# Nanobody design against a Nocardia STAS domain-containing protein

Target, a STAS domain-containing protein from Nocardia: MQGPRRKGLDGMGQQWSGFEIATEARDTAVVVTAAGEVDMVTAVRLREALDAAQRTSGIPTVLDLSRIDFFDSSGLEVLVDLHHRARLRVVASAAVRRPLGVTGLDRVLDVYDDLAAALAG

Starting nanobody (both chains numbered sequentially): EVQLVESGGGVVQPGGSLRLSCVASRINFSSTFMAWYRQTPGNQRDWLATITTGGRAVYADSVKGRFTVSRDNAKNTVYLQMNSLRPEDTALYYCRDAMNDYWGQGTLVTVSS

This is the structural model for those sequences.
């Protein structure tokens, strides 16, 4: 039984549809927030959102995965691909930190405990 | 049973190059991330690089720009091309199936000055 986190992901997601994603342009960063589970199907939506966010030149992309409960190799592939294109700051839940650790990706990605830390950069 | 077998190690002068290979058997090679590590006596294994199923690679800072990982899924093989070798690169080099935590036996690289 997963304990869902509710937030107003306006226009970008449904309340507890299993995967929610939203993008917010801020003065110093583009923030992409995702909740739920990242698997082979939902990783496509994650990639599309990050692709769009990284097209905003001159500012970093912050990916907030603090509300992700499951994160598989499909999600890892997205992070690696986007890392090669531009700097990516990642806020990670425990479900995300574990696969980053076993693959060594936590040694190359900028991983943060919370959004405030990631925005401070 | 799963086997990962590294080869291509040897003795090389500083500035030289070597190409390591790791042949995997009895794993779903095309569906896993592969990684390279190295180890000196008395130390933990150091992560060097990981290559995704799609062939994208990430590298530790200590080897970035000098080492290149590639894979050939048809041959169940991952490679480590090592250029501009330095004496501090002397180590036992291992490949790893990172998603399933299988390790090879290692191949020795010696960079002698």
């Amino acid at each position: 039984m997963q304990g869902p986190r509710r937030k107003g992901l306006d226009g970008m997601g449904q309340q507890w549809s299993g995967f929610e994603i939203a993008t917010e342009a801020r003065d110093t960063a583009v923030v992409v927030t995702a909740a739920g589970e990242v698997d082979m199907v939902t990783a496509v939506r994650l990639r599309e959102a990050l692709d769009a966010a990284q097209r905003t030149s001159g500012i970093p992309t912050v990916l907030d995965l603090s509300r992700i409960d499951f994160f598989d190799s499909s999600g890892l592939e997205v992070l690696v691909d986007l890392h090669h294109r531009a700097r990516l700051r990642v806020v990670a839940s425990a479900a995300v930190r574990r696969p980053l650790g076993v693959t060594g990706l936590d040694r190359v990605l900028d991983v943060y405990d919370d959004l405030a830390a990631a925005l401070a950069g | 049973e799963v086997q990962l077998v590294e080869s291509g190690g040897g003795v090389v002068q500083p500035g030289g190059s070597l190409r390591l290979s790791c042949v995997a058997s009895r794993i779903n090679f095309s569906s896993t991330f592969m990684a390279w590590y190295r180890q000196t006596p008395g130390n933990q294994r150091d992560w060097l690089a990981t290559i995704t199923t799609g062939g994208r690679a990430v590298y530790a800072d200590s080897v970035k720009g000098r080492f290149t990982v590639s894979r050939d899924n048809a041959k169940n093989t991952v490679y480590l091309q090592m250029n501009s070798l330095r004496p501090e690169d002397t180590a036992l080099y291992y490949c790893r199936d990172a998603m399933n935590d299988y390790w090879g036996q290692g191949t020795l690289v010696t960079v002698s000055s």

Nothing here is measured in a lab; every structure and outcome is a computed prediction.

## 1. Thr50 to Asp

Binder Thr50, in CDR2, hydrogen-bonds to the backbone of target Thr103. When Asp is modeled here, the complex is greatly destabilized. No reliable pose emerges, perhaps because burying a charge is costly. The starting design remains the baseline.

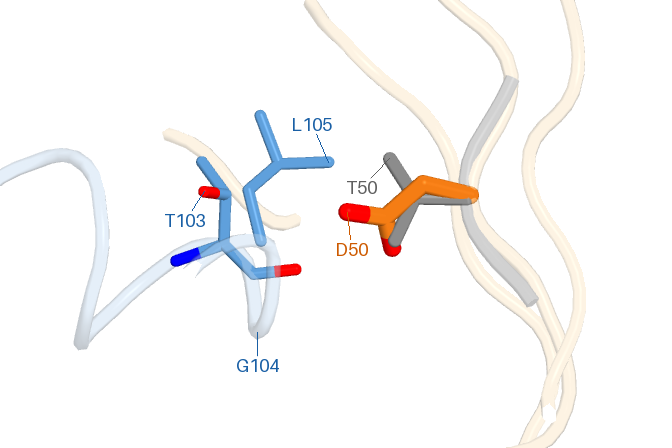
Thr50 (gray) to Asp (orange), with target Thr103, Gly104 and Leu105 (blue). Here and below, any dashes link polar atoms that lie close in one sampled model; the text follows the consensus of the predictions, so the two can differ.

## 2. Tyr59 to Val, Ala98 to Phe

Binder Tyr59 grazes target Val108, and Ala98, in CDR3, rests on target Thr103. In simulations, this variant is predicted to bind less favorably than the baseline, and it is dropped. Val59 makes no lasting contact, while Phe98 reaches target Leu76, Pro99 and Thr103. The ring may crowd binder Phe33 and Met99, whose contacts change.

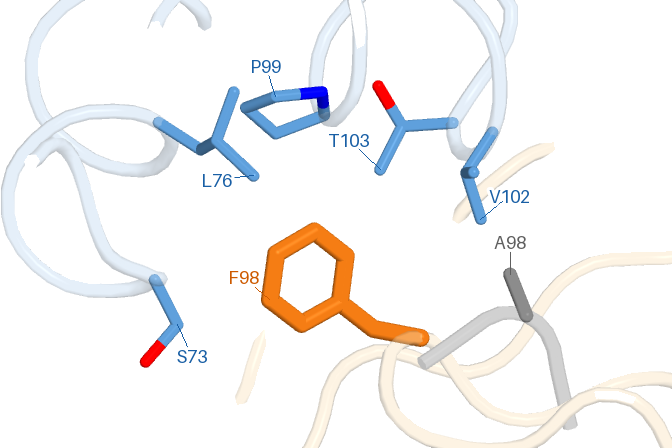
Ala98 to Phe, with target Leu76, Pro99 and Thr103.

## 3. Thr52 to His, Tyr59 to Ser

Binder Thr52, in CDR2, hydrogen-bonds to target Glu77 and packs against it and Val80; Tyr59 skims target Val108. With both swaps included, the binder is expected to fall far short of the baseline, which stands. The pose is uncertain, but His may fit Thr's place poorly.

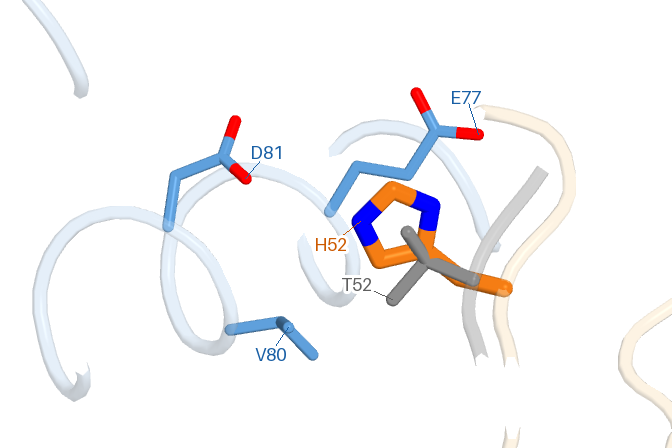
Thr52 to His, with target Glu77, Val80 and Asp81.

## 4. Phe33 to Trp, Gly55 to Ser

Binder Phe33, in CDR1, lies against target Ser73, Leu76 and Thr103, and Gly55 brushes target Glu77. This pair weakens the predicted interaction and is set aside. Ser55 has no steady partner. Trp33 extends to target Val80 and Leu105, but binder Thr52 loses its hydrogen bond and Ala98 and Met99 their packing, suggesting an oversized ring.

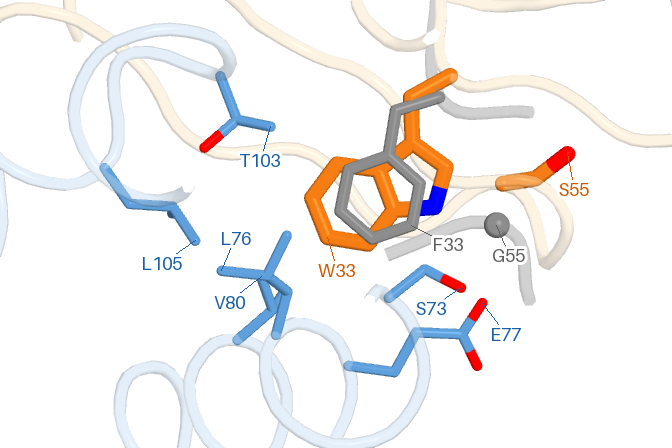
Phe33 to Trp and Gly55 to Ser, with target Leu76, Glu77, Val80 and Leu105.

## 5. Arg56 to Lys, Arg96 to Trp

Binder Arg56, in CDR2, forms a salt bridge with target Asp81; Arg96, in CDR3, hydrogen-bonds to target Val102's backbone. Relative to the baseline, the swaps seem to strongly disfavor the modeled complex, and neither is kept. Without a dependable pose, the contacts cannot say which is responsible.

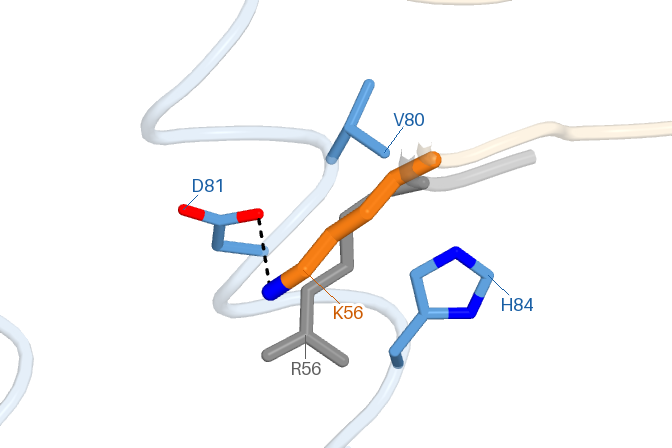
Arg56 to Lys, with target Val80, Asp81 and His84.

## 6. Thr52 to Tyr

Binder Thr52, which contacts target Glu77 and Val80, now changes alone. Predicted binding is impaired, so Thr stays. Tyr touches both residues but lacks the hydrogen bond, and binder Gly54, Ala98 and Met99 lose contacts. The site likely suits a compact residue with its hydroxyl near the backbone.

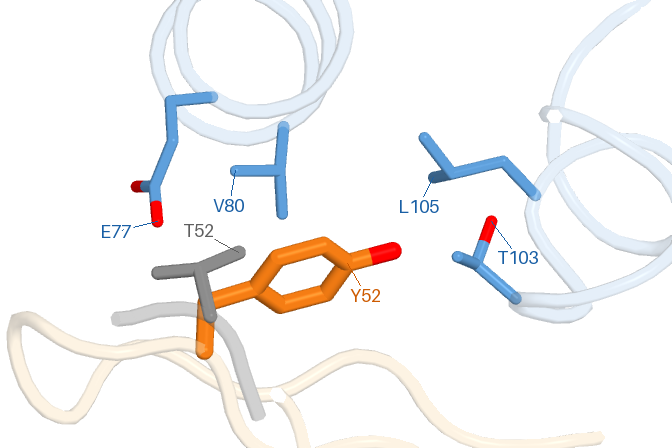
Thr52 to Tyr, with target Glu77 and Val80.

## 7. Thr50 to Lys, Gly54 to Ile

Binder Thr50 hydrogen-bonds to target Thr103, and Gly54's backbone to target Glu77. Modeling both swaps sharply destabilizes the complex, and they are discarded. No clear pose results. Like Asp earlier, Lys may put a charge where a small neutral group fits, though Ile54 could contribute.

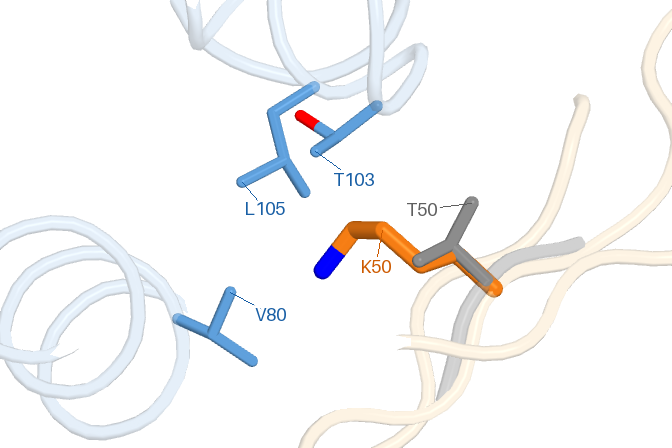
Thr50 to Lys, laid onto the baseline's pose, with target Val80, Thr103 and Leu105.

## 8. Phe33 to Trp, Ala57 to Gly

Binder Phe33 covers target Ser73, Leu76 and Thr103, and Ala57's backbone hydrogen-bonds to target His84. The variant is predicted to bind less favorably than the baseline, which stands. Gly57 keeps the backbone bond. Trp33 gains a hydrogen bond to target Glu77 while binder Thr52 and Gly54 lose theirs, again suggesting that Trp displaces its neighbors.

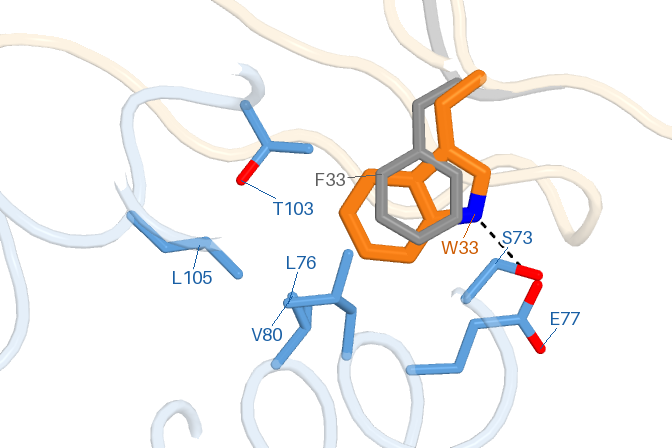
Phe33 to Trp, with target Leu76, Glu77 and Thr103.

## 9. Arg56 to Tyr, Met99 to Val

Binder Arg56 pairs with target Asp81, and Met99, in CDR3, leans on target Leu76. Carrying both swaps, the binder is predicted to underperform the baseline badly, so neither is retained. The pose is unresolved; losing the positive charge and shortening a hydrophobic side chain could each hurt.

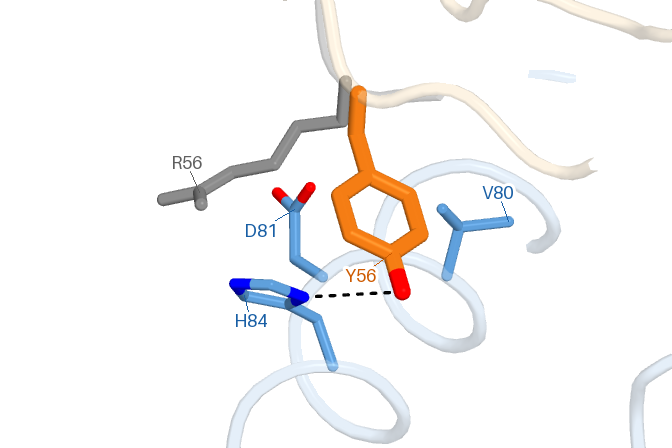
Arg56 to Tyr, with target Val80, Asp81 and His84.

## 10. Thr52 to Lys, Ala98 to Pro

Binder Thr52 meets target Glu77 and Val80, and Ala98 meets target Thr103. Together the swaps weaken the computed interaction and are dropped. Lys could in principle pair with Glu77, but no trustworthy pose supports this. It may be too long, or Pro may distort CDR3.

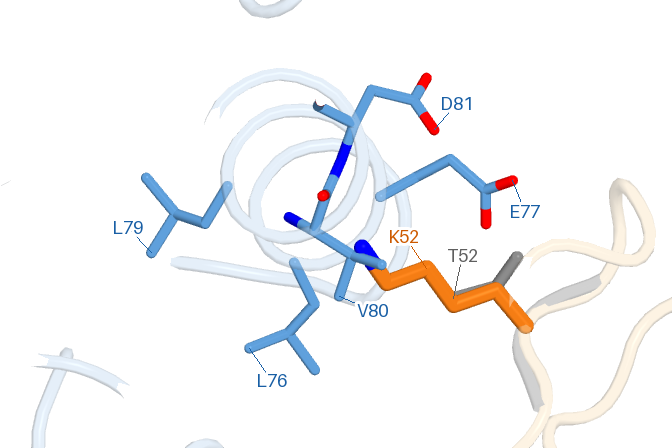
Thr52 to Lys, laid onto the baseline's pose, with target Glu77, Val80 and Asp81.

## 11. Arg56 to His, Val58 to Trp

Binder Arg56 bridges to target Asp81, and Val58, also in CDR2, sits on a hydrophobic patch of target Val80, Leu105 and Val108. In the prediction, the pair seems to disfavor complex formation, leaving the baseline in place. His56 loses the salt bridge. Trp58 holds the patch and adds target Thr103, but its bulk may shift CDR2, which loses hydrogen bonds to target Glu77 and His84.

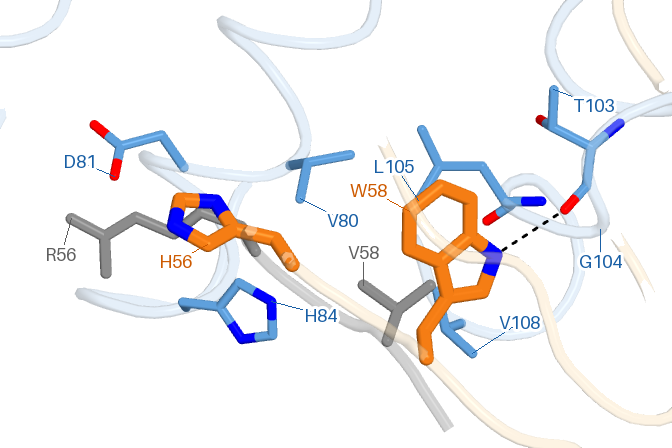
Val58 to Trp and Arg56 to His, with target Val80, Asp81, Leu105 and Val108.

## 12. Phe33 to Tyr, Thr52 to Tyr

Binder Phe33 and Thr52 both contact the helical target stretch from Ser73 to Val80. Modeled binding is severely impaired, and the variant is rejected. It has no settled pose. Tyr52 alone costs less, so the added hydroxyl at position 33 probably compounds the damage.

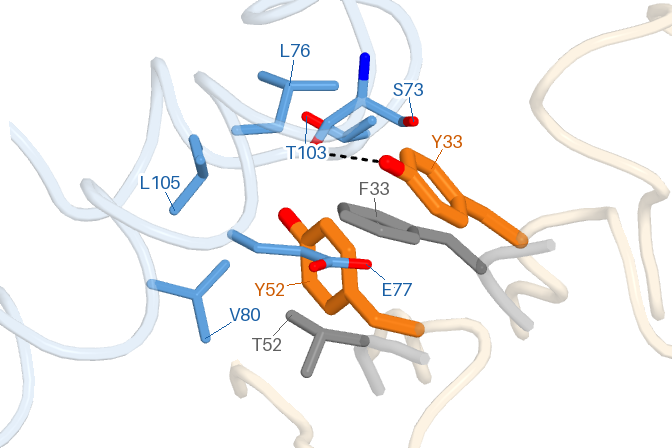
Phe33 to Tyr and Thr52 to Tyr, with target Ser73, Leu76, Glu77 and Val80.

## 13. Met99 to Phe

Binder Met99 packs against target Leu76. When Phe is modeled in its place, the complex is stabilized, and this variant becomes the baseline. Phe99 keeps that contact and adds target Ser73 and Thr103. A rigid ring probably covers this uncharged surface better than flexible Met.

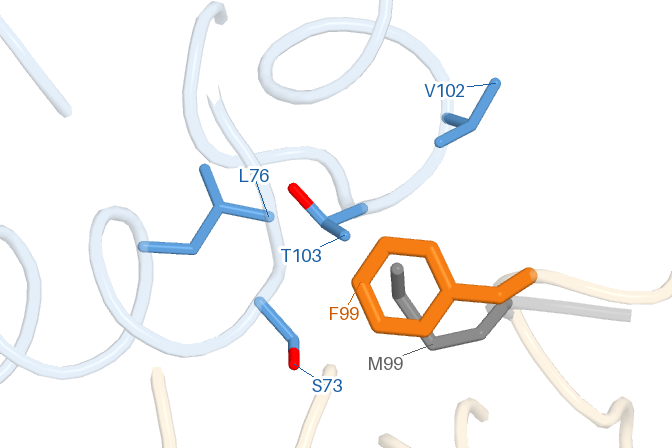
Met99 to Phe, with target Ser73, Leu76 and Thr103.

## 14. Gly54 to Tyr, Ala57 to Gly

The backbones of binder Gly54 and Ala57 hydrogen-bond to target Glu77 and His84, respectively. In simulations, the variant is predicted to bind about as favorably as the baseline, and it is not adopted. Tyr54 trades its bond for packing against Glu77, perhaps an even exchange. Gly57 keeps its bond, which needs no side chain.

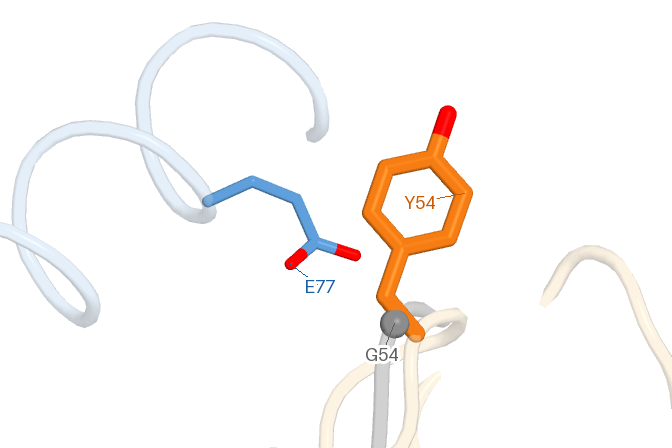
Gly54 to Tyr, with target Glu77.

## 15. Phe33 to Asn

Binder Phe33 rests on target Ser73, Leu76 and Thr103. With Asn included, the binder is expected to trail the baseline by a wide margin, so Phe stays. Asn33 reaches only Leu76, and binder Thr52, Val58 and Phe99 lose contacts. New hydrogen bonds from binder Tyr37 to the target backbone apparently cannot replace the ring's packing.

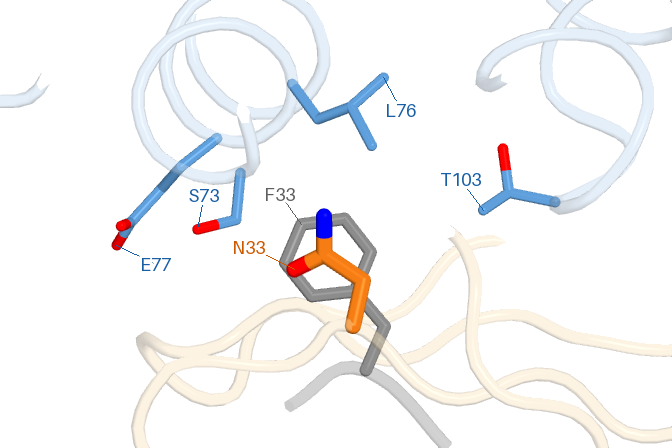
Phe33 to Asn, with target Ser73, Leu76 and Thr103.

## 16. Thr53 to Ser, Gly54 to Arg

In the binder's CDR2, Thr53's side chain and Gly54's backbone hydrogen-bond to target Glu77. This pair strengthens the predicted interaction and joins the baseline. Ser53 bonds to Glu77 through both side chain and backbone, while Arg54 keeps its backbone bond and adds packing. This fuller grip may outweigh repulsion between Arg54 and nearby target Arg47, though neither swap is tested alone.

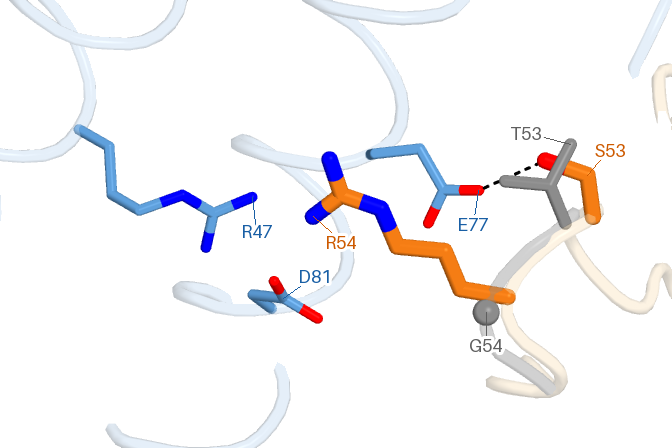
Gly54 to Arg and Thr53 to Ser, with target Arg47, Glu77 and Asp81.

## 17. Thr52 to Ser, Ala98 to Met

Binder Thr52 bonds to target Glu77 and packs against it and Val80; Ala98 touches target Thr103. Relative to the baseline, these swaps seem to heavily disfavor the computed complex, and both are dropped. Ser52 keeps the bond but loses the packing, hinting that Thr's methyl matters. Met98 spreads to target Leu76 and Val102 and may share the blame.

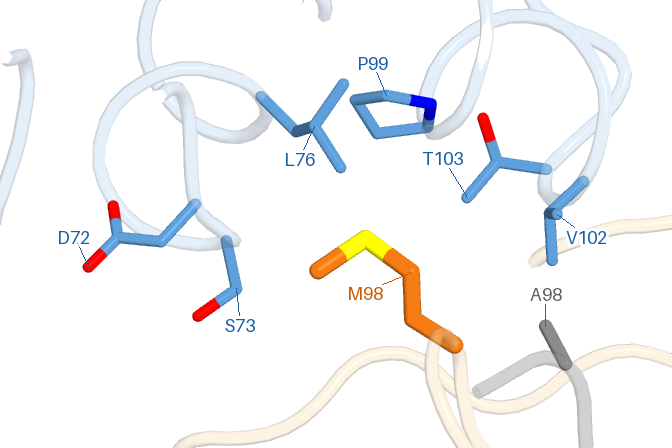
Ala98 to Met, with target Leu76, Val102 and Thr103.

## 18. Phe33 to Val, Arg56 to Phe

Binder Phe33 now contacts target Ser73, Leu76, Glu77 and Thr103, and Arg56 pairs with target Asp81. Predicted binding is greatly impaired, so the baseline holds. Val33 touches only Glu77, and Phe56 lies against target Asp81 and His84 without a salt bridge. Both losses plausibly contribute, as may the hydrogen bonds lost by binder Thr52 and Arg54.

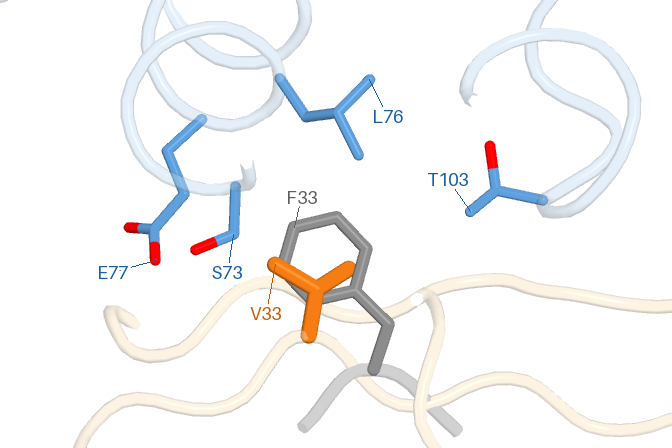
Phe33 to Val, with target Ser73, Leu76, Glu77 and Thr103.

## 19. Val58 to Ile, Ala98 to Leu

Binder Val58 sits on target Val80, Leu105 and Val108, and Ala98 on target Thr103. When both swaps are modeled, the complex is stabilized, and they are kept. Each residue retains its partners, possibly filling the space better, though their effects cannot be separated. Binder Thr50 gains packing against target Thr103 as Phe99 loses it, and binder Arg96 gives up its hydrogen bond.

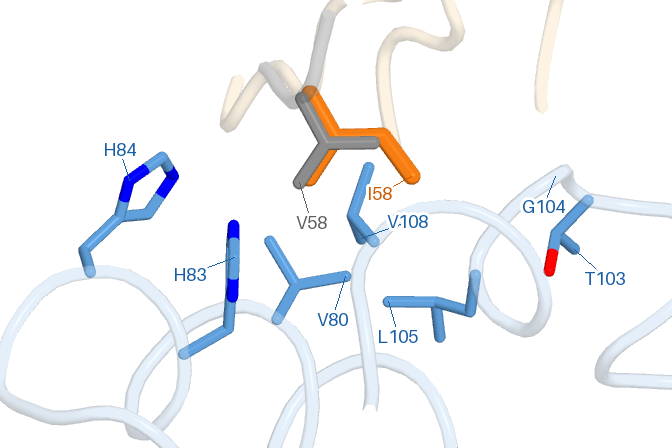
Val58 to Ile, with target Val80, Leu105 and Val108.

## The final design

The best design carries Thr53 to Ser, Gly54 to Arg, Val58 to Ile, Ala98 to Leu and Met99 to Phe. It is predicted to bind far better than the start, with a confidently modeled interface.

Final sequence: EVQLVESGGGVVQPGGSLRLSCVASRINFSSTFMAWYRQTPGNQRDWLATITSRGRAIYADSVKGRFTVSRDNAKNTVYLQMNSLRPEDTALYYCRDLFNDYWGQGTLVTVSS

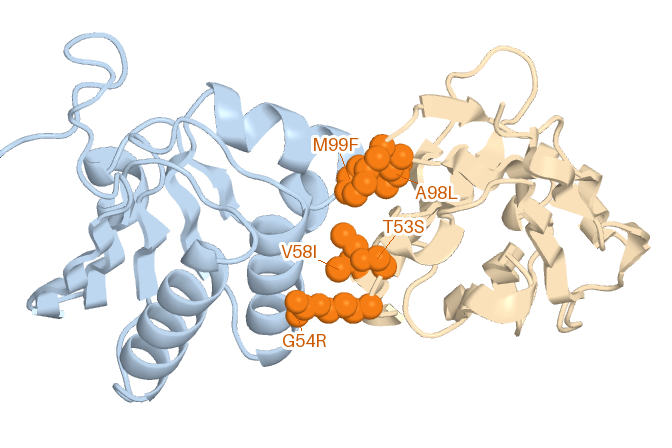
The final complex, with the target pale blue, the binder pale orange and the changed side chains as orange spheres.

## What this target wants

The predictions favor Phe at binder positions 33 and 99, over target Ser73 and Leu76. They also favor Ile58 and Leu98 as a pair, the first on target Val80, Leu105 and Val108, the second on target Thr103. The binder's framework Trp47, never varied, covers target Gly104, Arg107 and Val108.

For polar contacts, they favor binder Thr52, Ser53 and Arg54 around target Glu77, Arg56 opposite target Asp81, and a neutral Thr50 at target Thr103's backbone. Binder position 57 reaches target His84 through its backbone, with either Ala or Gly.

They argue against a charge at binder position 50, replacing Phe33 or Thr52, and, from paired swaps only, removing Arg56 or putting large rings at 58 or 98. A bigger side chain that touches more of the target often costs its neighbors their contacts.